The starting design is an antibody Fv, modelled with both chains resting against a loop-rich face of a Rieske domain-containing protein from Pseudomonadota.

The target sequence: MGLFQVGKKSVLLLWPDGGELKAFRGRCPHADVPLTDATFDGKTITCPHHQWGFDSASGKCVTHLVRNALHAYPLQIEGSEIQVDVGPVKPARTPA

The starting Fv: VH: QITLKESGPTLVKPTQTLTLTCTFSGFSDDDYNVIFSWIRQPPGKALEWLASIYTEDDTDYNPSLKSRLTVTKDTSKNQVVLTMTNMDPVDTATYYCARRGGGAFDYWGQGTLVTVSS VL: DIQMTQSPSSLSTSVGDRVTITCRASQDIGFYLAWYQQKPGKAPKLLIYDTDDLQSGVASRFSGSGSGTDFTFTISSLQPEDVATYFCQQTFSPSKTFGQGTKLEIK

Predicted starting complex, target first:
């Protein structure tokens, strides 16, 4: 699991056990807050604010019966690079 | 098209309980990531977030006011209801209902001024 | 709670001037900050989210920058309709907090 910046967009990369690499928006779909301290057990990613869990393959919520889900981004692997389509991207900010 | 409208009393006495209703239209609250919030603004002062409600009975409250606040949502009536107990003159403010999308409050009601006085 | 401090508290300047307002967070909030415009007697209007993304329908003279704890809101060329109070807000945590506001007037 990794949380990365593509320009300004936060991208959550997850590799589910026995599945394909997935890219998601790096925000909790419950409270719309950043997933900066989320935990991942190989199947489920858990937001630390309210402990909502999401399936890393589908993005669907697995702890509550709701429609809230992680927003998926298309990705592809080219050689040693992971390329993620987050739509229009602004240049990355200069670190403080 | 998308609207939020606050309704309820404009004058309450100290110690009374305030109940405000936010009626929304132009979207379904079963849509993905719809978050309703109550925010108030005392005259000439900063905005203060009171509460956010996510799904039914799934609510975050401002910690400094949590013991006085209750927010509920009635999906069948397109309503979000704020209840605030033990009102005091310092609670005089304009009370807003707002919808959160994209991480910020993108739609606001017009607000309702609630005056708390003897 | 994350405290948001704006500077200046008020500003008076001329049409066509560049306006700069700053916002400081009491802790690192990444780029998770919004700016609002509020005209007298009206609800706030979202201008900018995620530090520098303009909300749909917002004029390009408005811009934002910064990260971490220090953020800047800019109007490149002040127009008469920009007279308002401007607020920052952190979008980092579920417990939302706002800056105290900056009142902008035209000389």
């Amino acid at each position: 699991m990794g949380l990365f910046q593509v320009g300004k967009k936060s991208v959550l990369l997850l590799w589910p056990d026995g599945g394909e690499l997935k890219a998601f928006r790096g925000r909790c779909p419950h409270a719309d807050v950043p997933l900066t301290d989320a935990t991942f057990d190989g199947k489920t990613i858990t937001c630390p604010h309210h402990q909502w869990g999401f399936d890393s393959a589908s993005g669907k919520c697995v702890t509550h019966l709701v429609r809230n889900a992680l927003h998926a981004y298309p990705l592809q692997i080219e050689g040693s690079e992971i390329q993620v389509d987050v739509g229009p991207v602004k240049p990355a900010r200069t670190p403080a | 098209q998308i609207t939020l409208k606050e309704s309820g009393p404009t004058l309450v006495k100290p110690t009374q309980t305030l109940t405000l209703t936010c009626t929304f239209s132009g979207f379904s609250d079963d849509d993905y990531n719809v978050i309703f919030s109550w925010i108030r603004q005392p005259p000439g002062k900063a905005l203060e977030w009171l509460a956010s409600i996510y799904t039914e009975d799934d609510t975050d409250y401002n910690p400094s006011l949590k013991s006085r606040l209750t927010v509920t949502k009635d999906t069948s009536k397109n309503q979000v209801v704020l209840t605030m107990t033990n009102m005091d003159p310092v609670d005089t403010a304009t009370y807003y209902c707002a919808r959160r999308g994209g991480g910020a409050f993108d739609y606001w009601g017009q607000g309702t001024l609630v005056t708390v006085s003897s | 709670d994350i405290q948001m401090t704006q500077s200046p508290s008020s500003l008076s300047t001329s049409v066509g001037d560049r306006v700069t307002i700053t916002c400081r967070a009491s802790q690192d909030i990444g780029f998770y900050l919004a700016w609002y415009q509020q005209k007298p007697g009206k609800a706030p209007k979202l201008l900018i989210y995620d530090t520098d993304d303009l909300q749909s329908g917002v004029a390009s003279r408005f811009s934002g920058s910064g990260s971490g704890t220090d953020f800047t809101f800019t109007i490149s060329s002040l127009q008469p309709e920009d007279v308002a109070t401007y607020f920052c807000q952190q979008t980092f945590s579920p417990s939302k907090t706002f800056g105290q506001g900056t009142k902008l007037e035209i000389k």

Binder residues are marked HC (heavy chain) or LC (light chain) and numbered sequentially along each chain; unmarked residues belong to the target. HC Y54, HC D58 and HC D60 gather around H30, A31 and H50, while HC Y32 lies against R67 and N68. LC Y32 meets P34, and LC D52 and LC D53 form salt bridges with K8. Every structure here, and every gain or loss in binding, is computed rather than measured.

## HC D60Q

Could HC D60Q boost binding? No, it is predicted to reduce it. This CDR-H2 aspartate rests against H50 and hydrogen-bonds to it. With glutamine, the Fv cannot be placed reliably, suggesting that a longer, neutral amide is a poor substitute for the carboxylate. The starting Fv remains the working design.

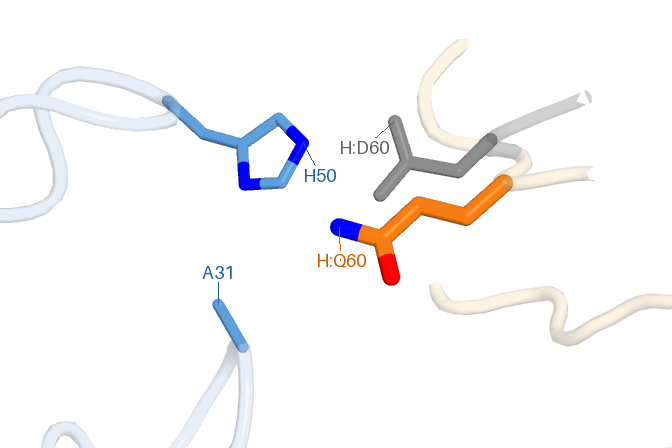
HC D60Q is shown near A31 and H50, with the old side chain gray, the new one orange and target residues blue. In every panel, a dashed line is a polar contact in that particular model; the description keeps to bonds found in a majority of the models.

## HC G103R

Is complex formation favoured or disfavoured by HC G103R? Favoured, the prediction says, and this becomes the working design. In CDR-H3, glycine's backbone hydrogen bond to D32 gives way to an arginine near the similarly positive R27, which hardly explains a gain. But the Fv also shifts, letting HC N33 hydrogen-bond to the P29 backbone and LC Y49 to K90. The benefit may come from that repositioning.

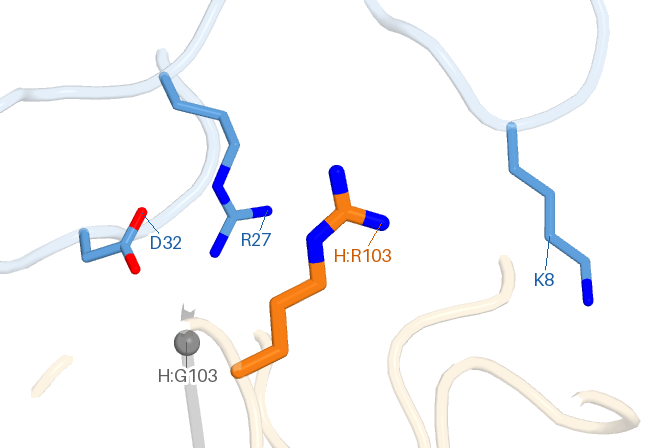
HC G103R appears with target K8, R27 and D32.

## HC N33G and LC F92Y

What happens to binding with HC N33G and LC F92Y? It is expected to go down, so neither is kept. In CDR-L3, tyrosine preserves phenylalanine's contact with T36, adds a hydrogen bond there and reaches P34. In CDR-H1, glycine gives up the bond to P29. That loss may outweigh the gains, though the pairing prevents separate verdicts.

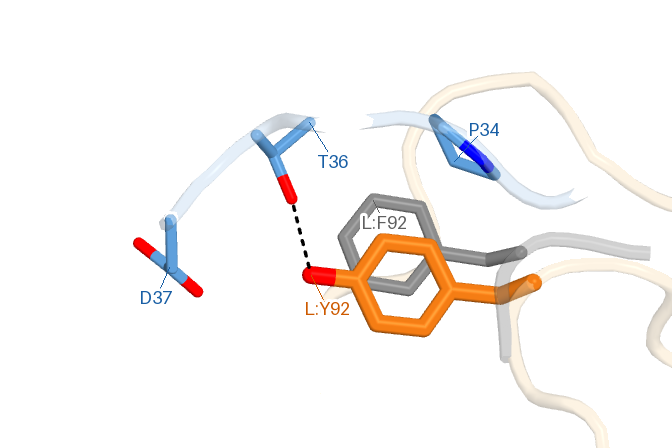
LC F92Y is drawn with target P34, T36 and D37.

## LC F31Y

True or false: LC F31Y weakens binding? True, and the predicted loss is large. The CDR-L1 phenylalanine lies against K8 in the working design, but the tyrosine version has no dependable bound structure. The contacts do not explain why an added hydroxyl costs so much. Phenylalanine stays.

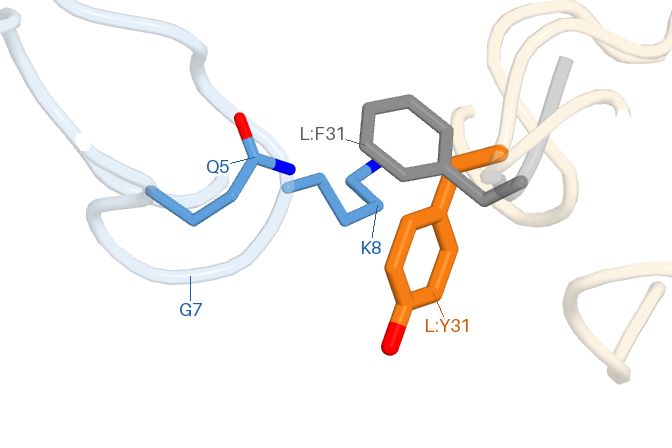
LC F31Y is shown with target Q5, G7 and K8.

## HC D60S

Could HC D60S strengthen binding? No, predicted binding falls sharply, and aspartate stays. Without its hydrogen bond to H50, the Fv's placement is again uncertain. Serine can form hydrogen bonds, as glutamine can, so polarity alone seems insufficient: aspartate's charge, reach or both probably matter.

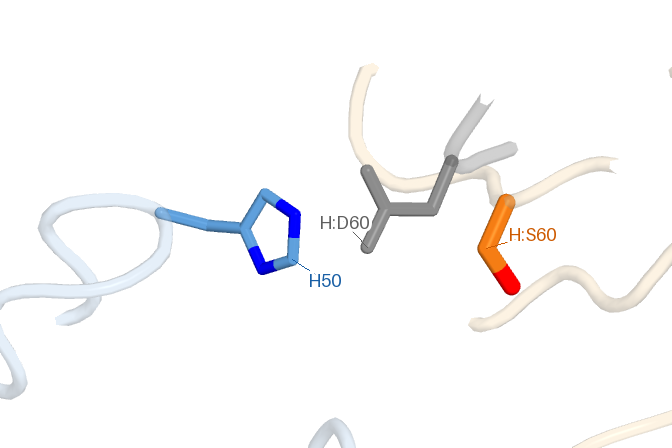
HC D60S appears beside target H50.

## HC N33W and HC Y54I

Do HC N33W and HC Y54I favour or disfavour the complex? They strongly disfavour it in the model and are dropped. The asparagine bonds to P29 and the tyrosine ring lies against H30 and A31, whereas their replacements yield no trustworthy arrangement. Tryptophan's bulk or the loss of tyrosine's flat face could be responsible.

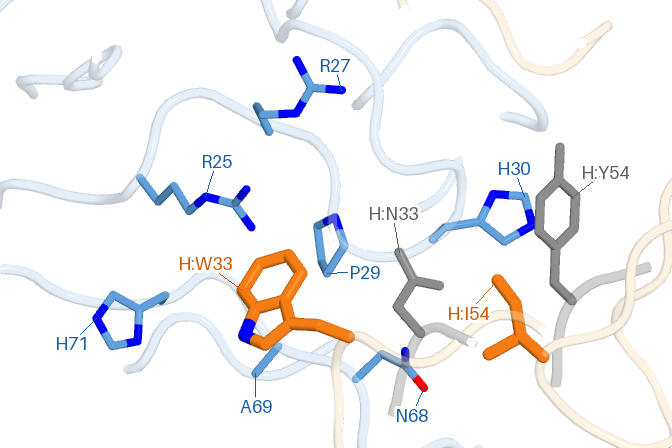
HC N33W and HC Y54I are drawn among target residues including R27, P29, H30 and N68.

## HC N33L and LC D52K

What happens to binding with HC N33L and LC D52K? It is predicted to drop steeply, and neither carries forward. Leucine's side chain cannot hydrogen-bond to P29, and lysine puts a positive charge where CDR-L2 had paired with K8. Both are plausible costs, but the complex is too uncertain to show new contacts.

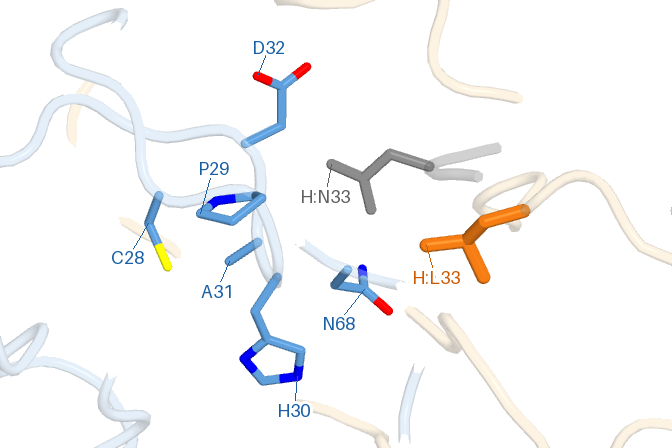
HC N33L, laid onto the earlier design's pose, is shown with target residues including P29, H30 and N68.

## HC I35T

True or false: HC I35T makes a weaker binder? True, much weaker by prediction, so isoleucine stays. It only grazes H30, A31 and D32, yet threonine leaves the binding mode unresolved. Such light contacts do not account for the loss; perhaps the larger, nonpolar side chain supports neighbouring binder loops.

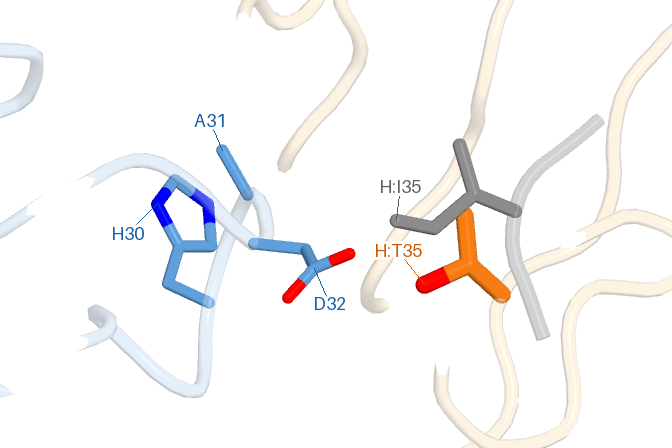
HC I35T appears with target H30, A31 and D32.

## HC D58M and LC T91F

Could HC D58M with LC T91F improve affinity? No, computed binding is far poorer, and both are discarded. The aspartate touches and hydrogen-bonds to H30, while the threonine just brushes V33 and P34. No reliable complex emerges after the swap, possibly because methionine forfeits the bond or phenylalanine crowds its surroundings.

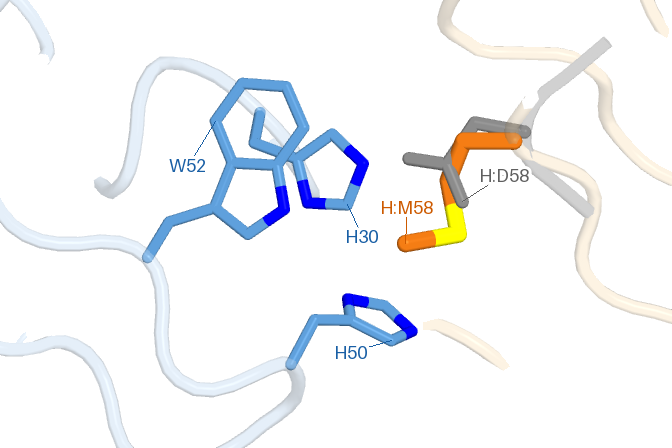
HC D58M is shown with target H30, H50 and W52.

## LC D52G and LC K96Y

Is the complex favoured or disfavoured by LC D52G and LC K96Y? Heavily disfavoured, according to the prediction, so the working design stands. Glycine cannot keep the salt bridge to K8, and tyrosine replaces a lysine that skims V33. The new geometry is uncertain. The missing bridge is a suspect, though this design does not isolate it.

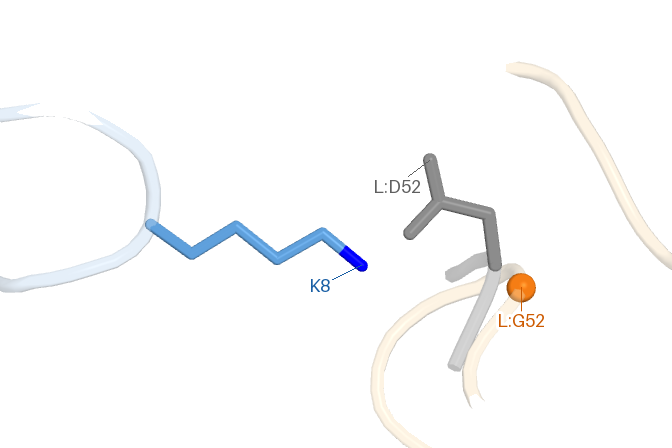
LC D52G is drawn beside target K8.

## LC F92M

What happens to binding in the LC F92M design? It is predicted to decline, and the mutation is left behind. Phenylalanine leans on T36, while methionine gives no convincing placement. A flexible chain may fill this spot less well than a rigid ring.

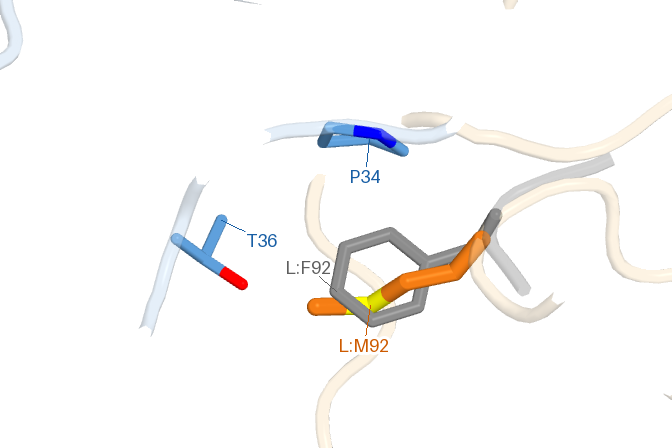
LC F92M appears with target P34 and T36.

## HC N33G and HC G102Y

True or false: HC N33G with HC G102Y weakens binding? True, by a wide computed margin, and neither is retained. The side chain that bonds to P29 disappears again, and a large ring replaces a CDR-H3 glycine in faint contact with R27 and D32. Crowding or loop strain could contribute, but there is no dependable structure to check.

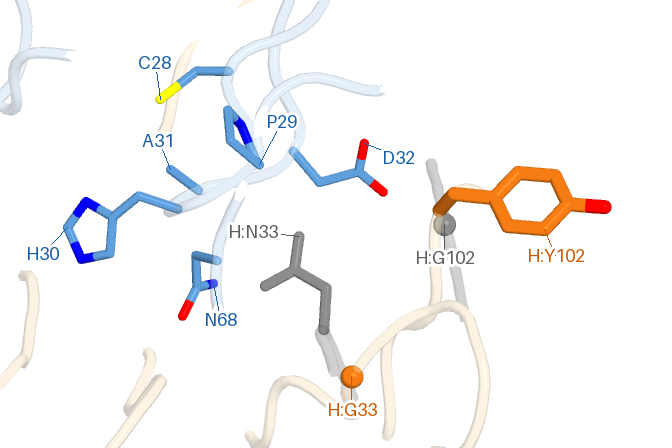
HC G102Y and HC N33G, laid onto the earlier design's pose, are shown with target C28 through D32 and N68.

## LC Y32D

Could LC Y32D boost binding? Yes, it is predicted to, and it joins the working design. The CDR-L1 tyrosine's contact with P34 is exchanged for a salt bridge to R27, which may also offset the positive charge of HC R103.

Elsewhere, HC T55 gains a backbone hydrogen bond to H30, and both it and HC E56 settle against W52. In return, HC N33 and HC R100 lose hydrogen bonds to the backbones of P29 and D32 respectively, and HC D60 sits less snugly against H50.

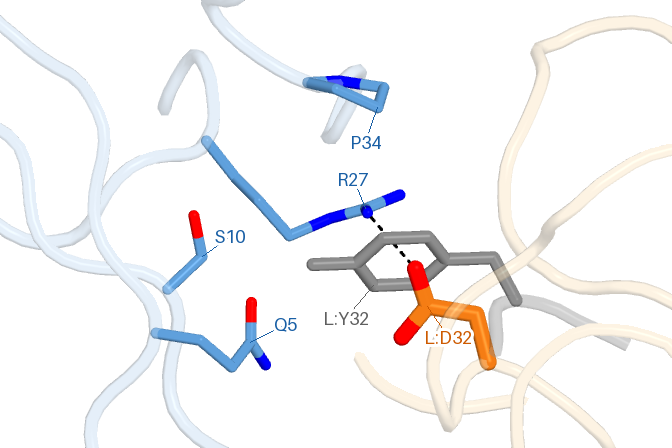
LC Y32D is drawn with target Q5, S10, R27 and P34.

## HC T59V and LC L54W

Do HC T59V and LC L54W favour or disfavour binding? They disfavour it in the model and are set aside. Tryptophan turns leucine's glancing contact with R93 into a fuller one, while valine loses threonine's light touch on H50. HC D60 nestles against H50 again, but HC T55 loses its bond to H30 and HC E56 leaves W52 and V66. Those CDR-H2 contacts may be worth more than the gains.

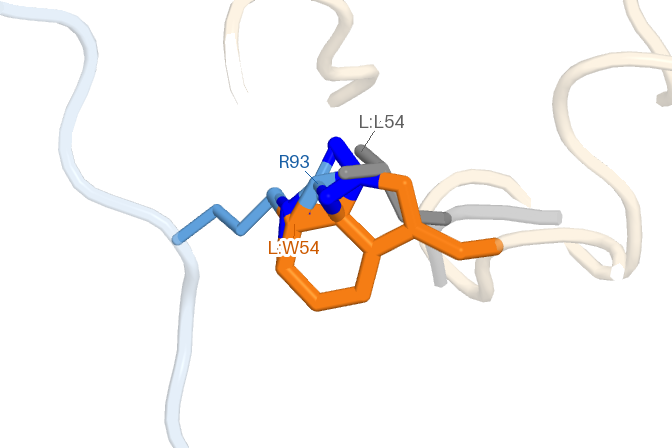
LC L54W appears beside target R93.

## HC E56W and LC P94I

What happens to binding with HC E56W and LC P94I? It is expected to rise, and both enter the working design. Tryptophan meets W52, H64 and V66 as glutamate did, but its broad ring plausibly suits this largely nonpolar patch better than a charge. Isoleucine keeps proline's contact with V33 and adds H49. Either or both could supply the gain.

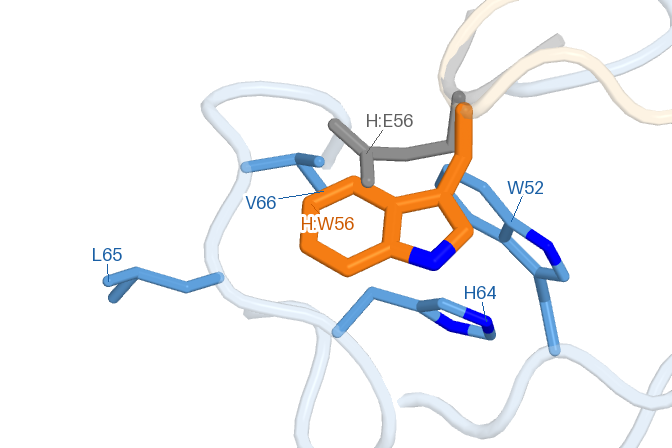
HC E56W is shown with target W52, H64, L65 and V66.

## HC D60L and LC D32Q

True or false: HC D60L with LC D32Q makes a weaker binder? True, predicted binding is far weaker, so both aspartates stay. Leucine's side chain cannot hydrogen-bond to H50, neutral glutamine cannot form a salt bridge with R27, and the Fv has no well-defined placement. This fits the earlier hints that both acids are useful.

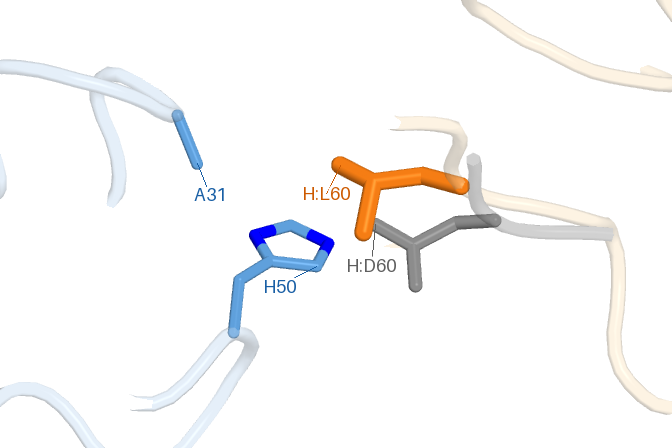
HC D60L, laid onto the earlier design's pose, appears with target A31 and H50.

## HC R100F and LC G30L

Could HC R100F with LC G30L tighten binding? Yes, modelled binding improves, and both are kept. Arginine's hydrogen bond to the A31 backbone gives way to a phenylalanine ring against target D32. Leucine reaches Q5, where glycine had no lasting contact, and HC D29 gains a backbone hydrogen bond to R67. Added contact surface or less positive charge in CDR-H3 may help, but neither mutation can take sole credit.

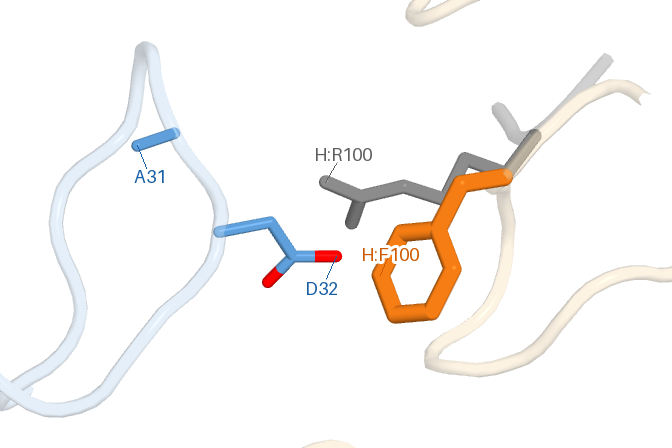
HC R100F is drawn with target A31 and D32.

## The resulting design

The best design combines HC E56W, HC R100F and HC G103R with LC G30L, LC Y32D and LC P94I. It is predicted to bind far better than the starting Fv, and its interface is modelled with confidence.

Its sequence: VH: QITLKESGPTLVKPTQTLTLTCTFSGFSDDDYNVIFSWIRQPPGKALEWLASIYTWDDTDYNPSLKSRLTVTKDTSKNQVVLTMTNMDPVDTATYYCARFGGRAFDYWGQGTLVTVSS VL: DIQMTQSPSSLSTSVGDRVTITCRASQDILFDLAWYQQKPGKAPKLLIYDTDDLQSGVASRFSGSGSGTDFTFTISSLQPEDVATYFCQQTFSISKTFGQGTKLEIK

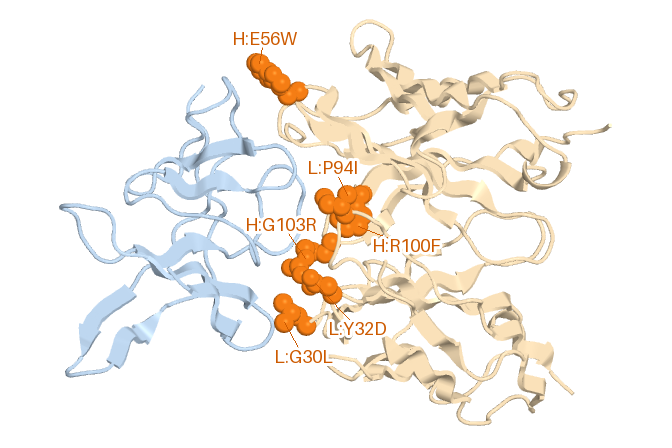
The whole final complex shows the target in pale blue and the binder in pale orange, with side chains that differ from the start as orange spheres.

## What this target wants

The predictions favour acids facing the target's histidines and basic residues. The clearest cases are HC D60 at H50 and LC D32 at R27. Paired mutations also point towards keeping LC D52 at K8 and HC D58 near H30, along with the polar HC N33 beside the P29 backbone.

Around these, they favour aromatic or nonpolar side chains: HC W56 on W52, H64 and V66, LC I94 on V33 and H49, HC F100 against target D32, and LC L30 on Q5, although these arrive in pairs. HC R103 is favoured despite its positive neighbours, possibly for how it positions the Fv.

The predictions argue against neutralising the interface acids, pulling CDR-H2 away from W52, or assuming that a modest swap is safe. HC I35 is preferred over threonine, LC F31 over tyrosine and LC F92 over methionine, so these nonpolar side chains are worth preserving.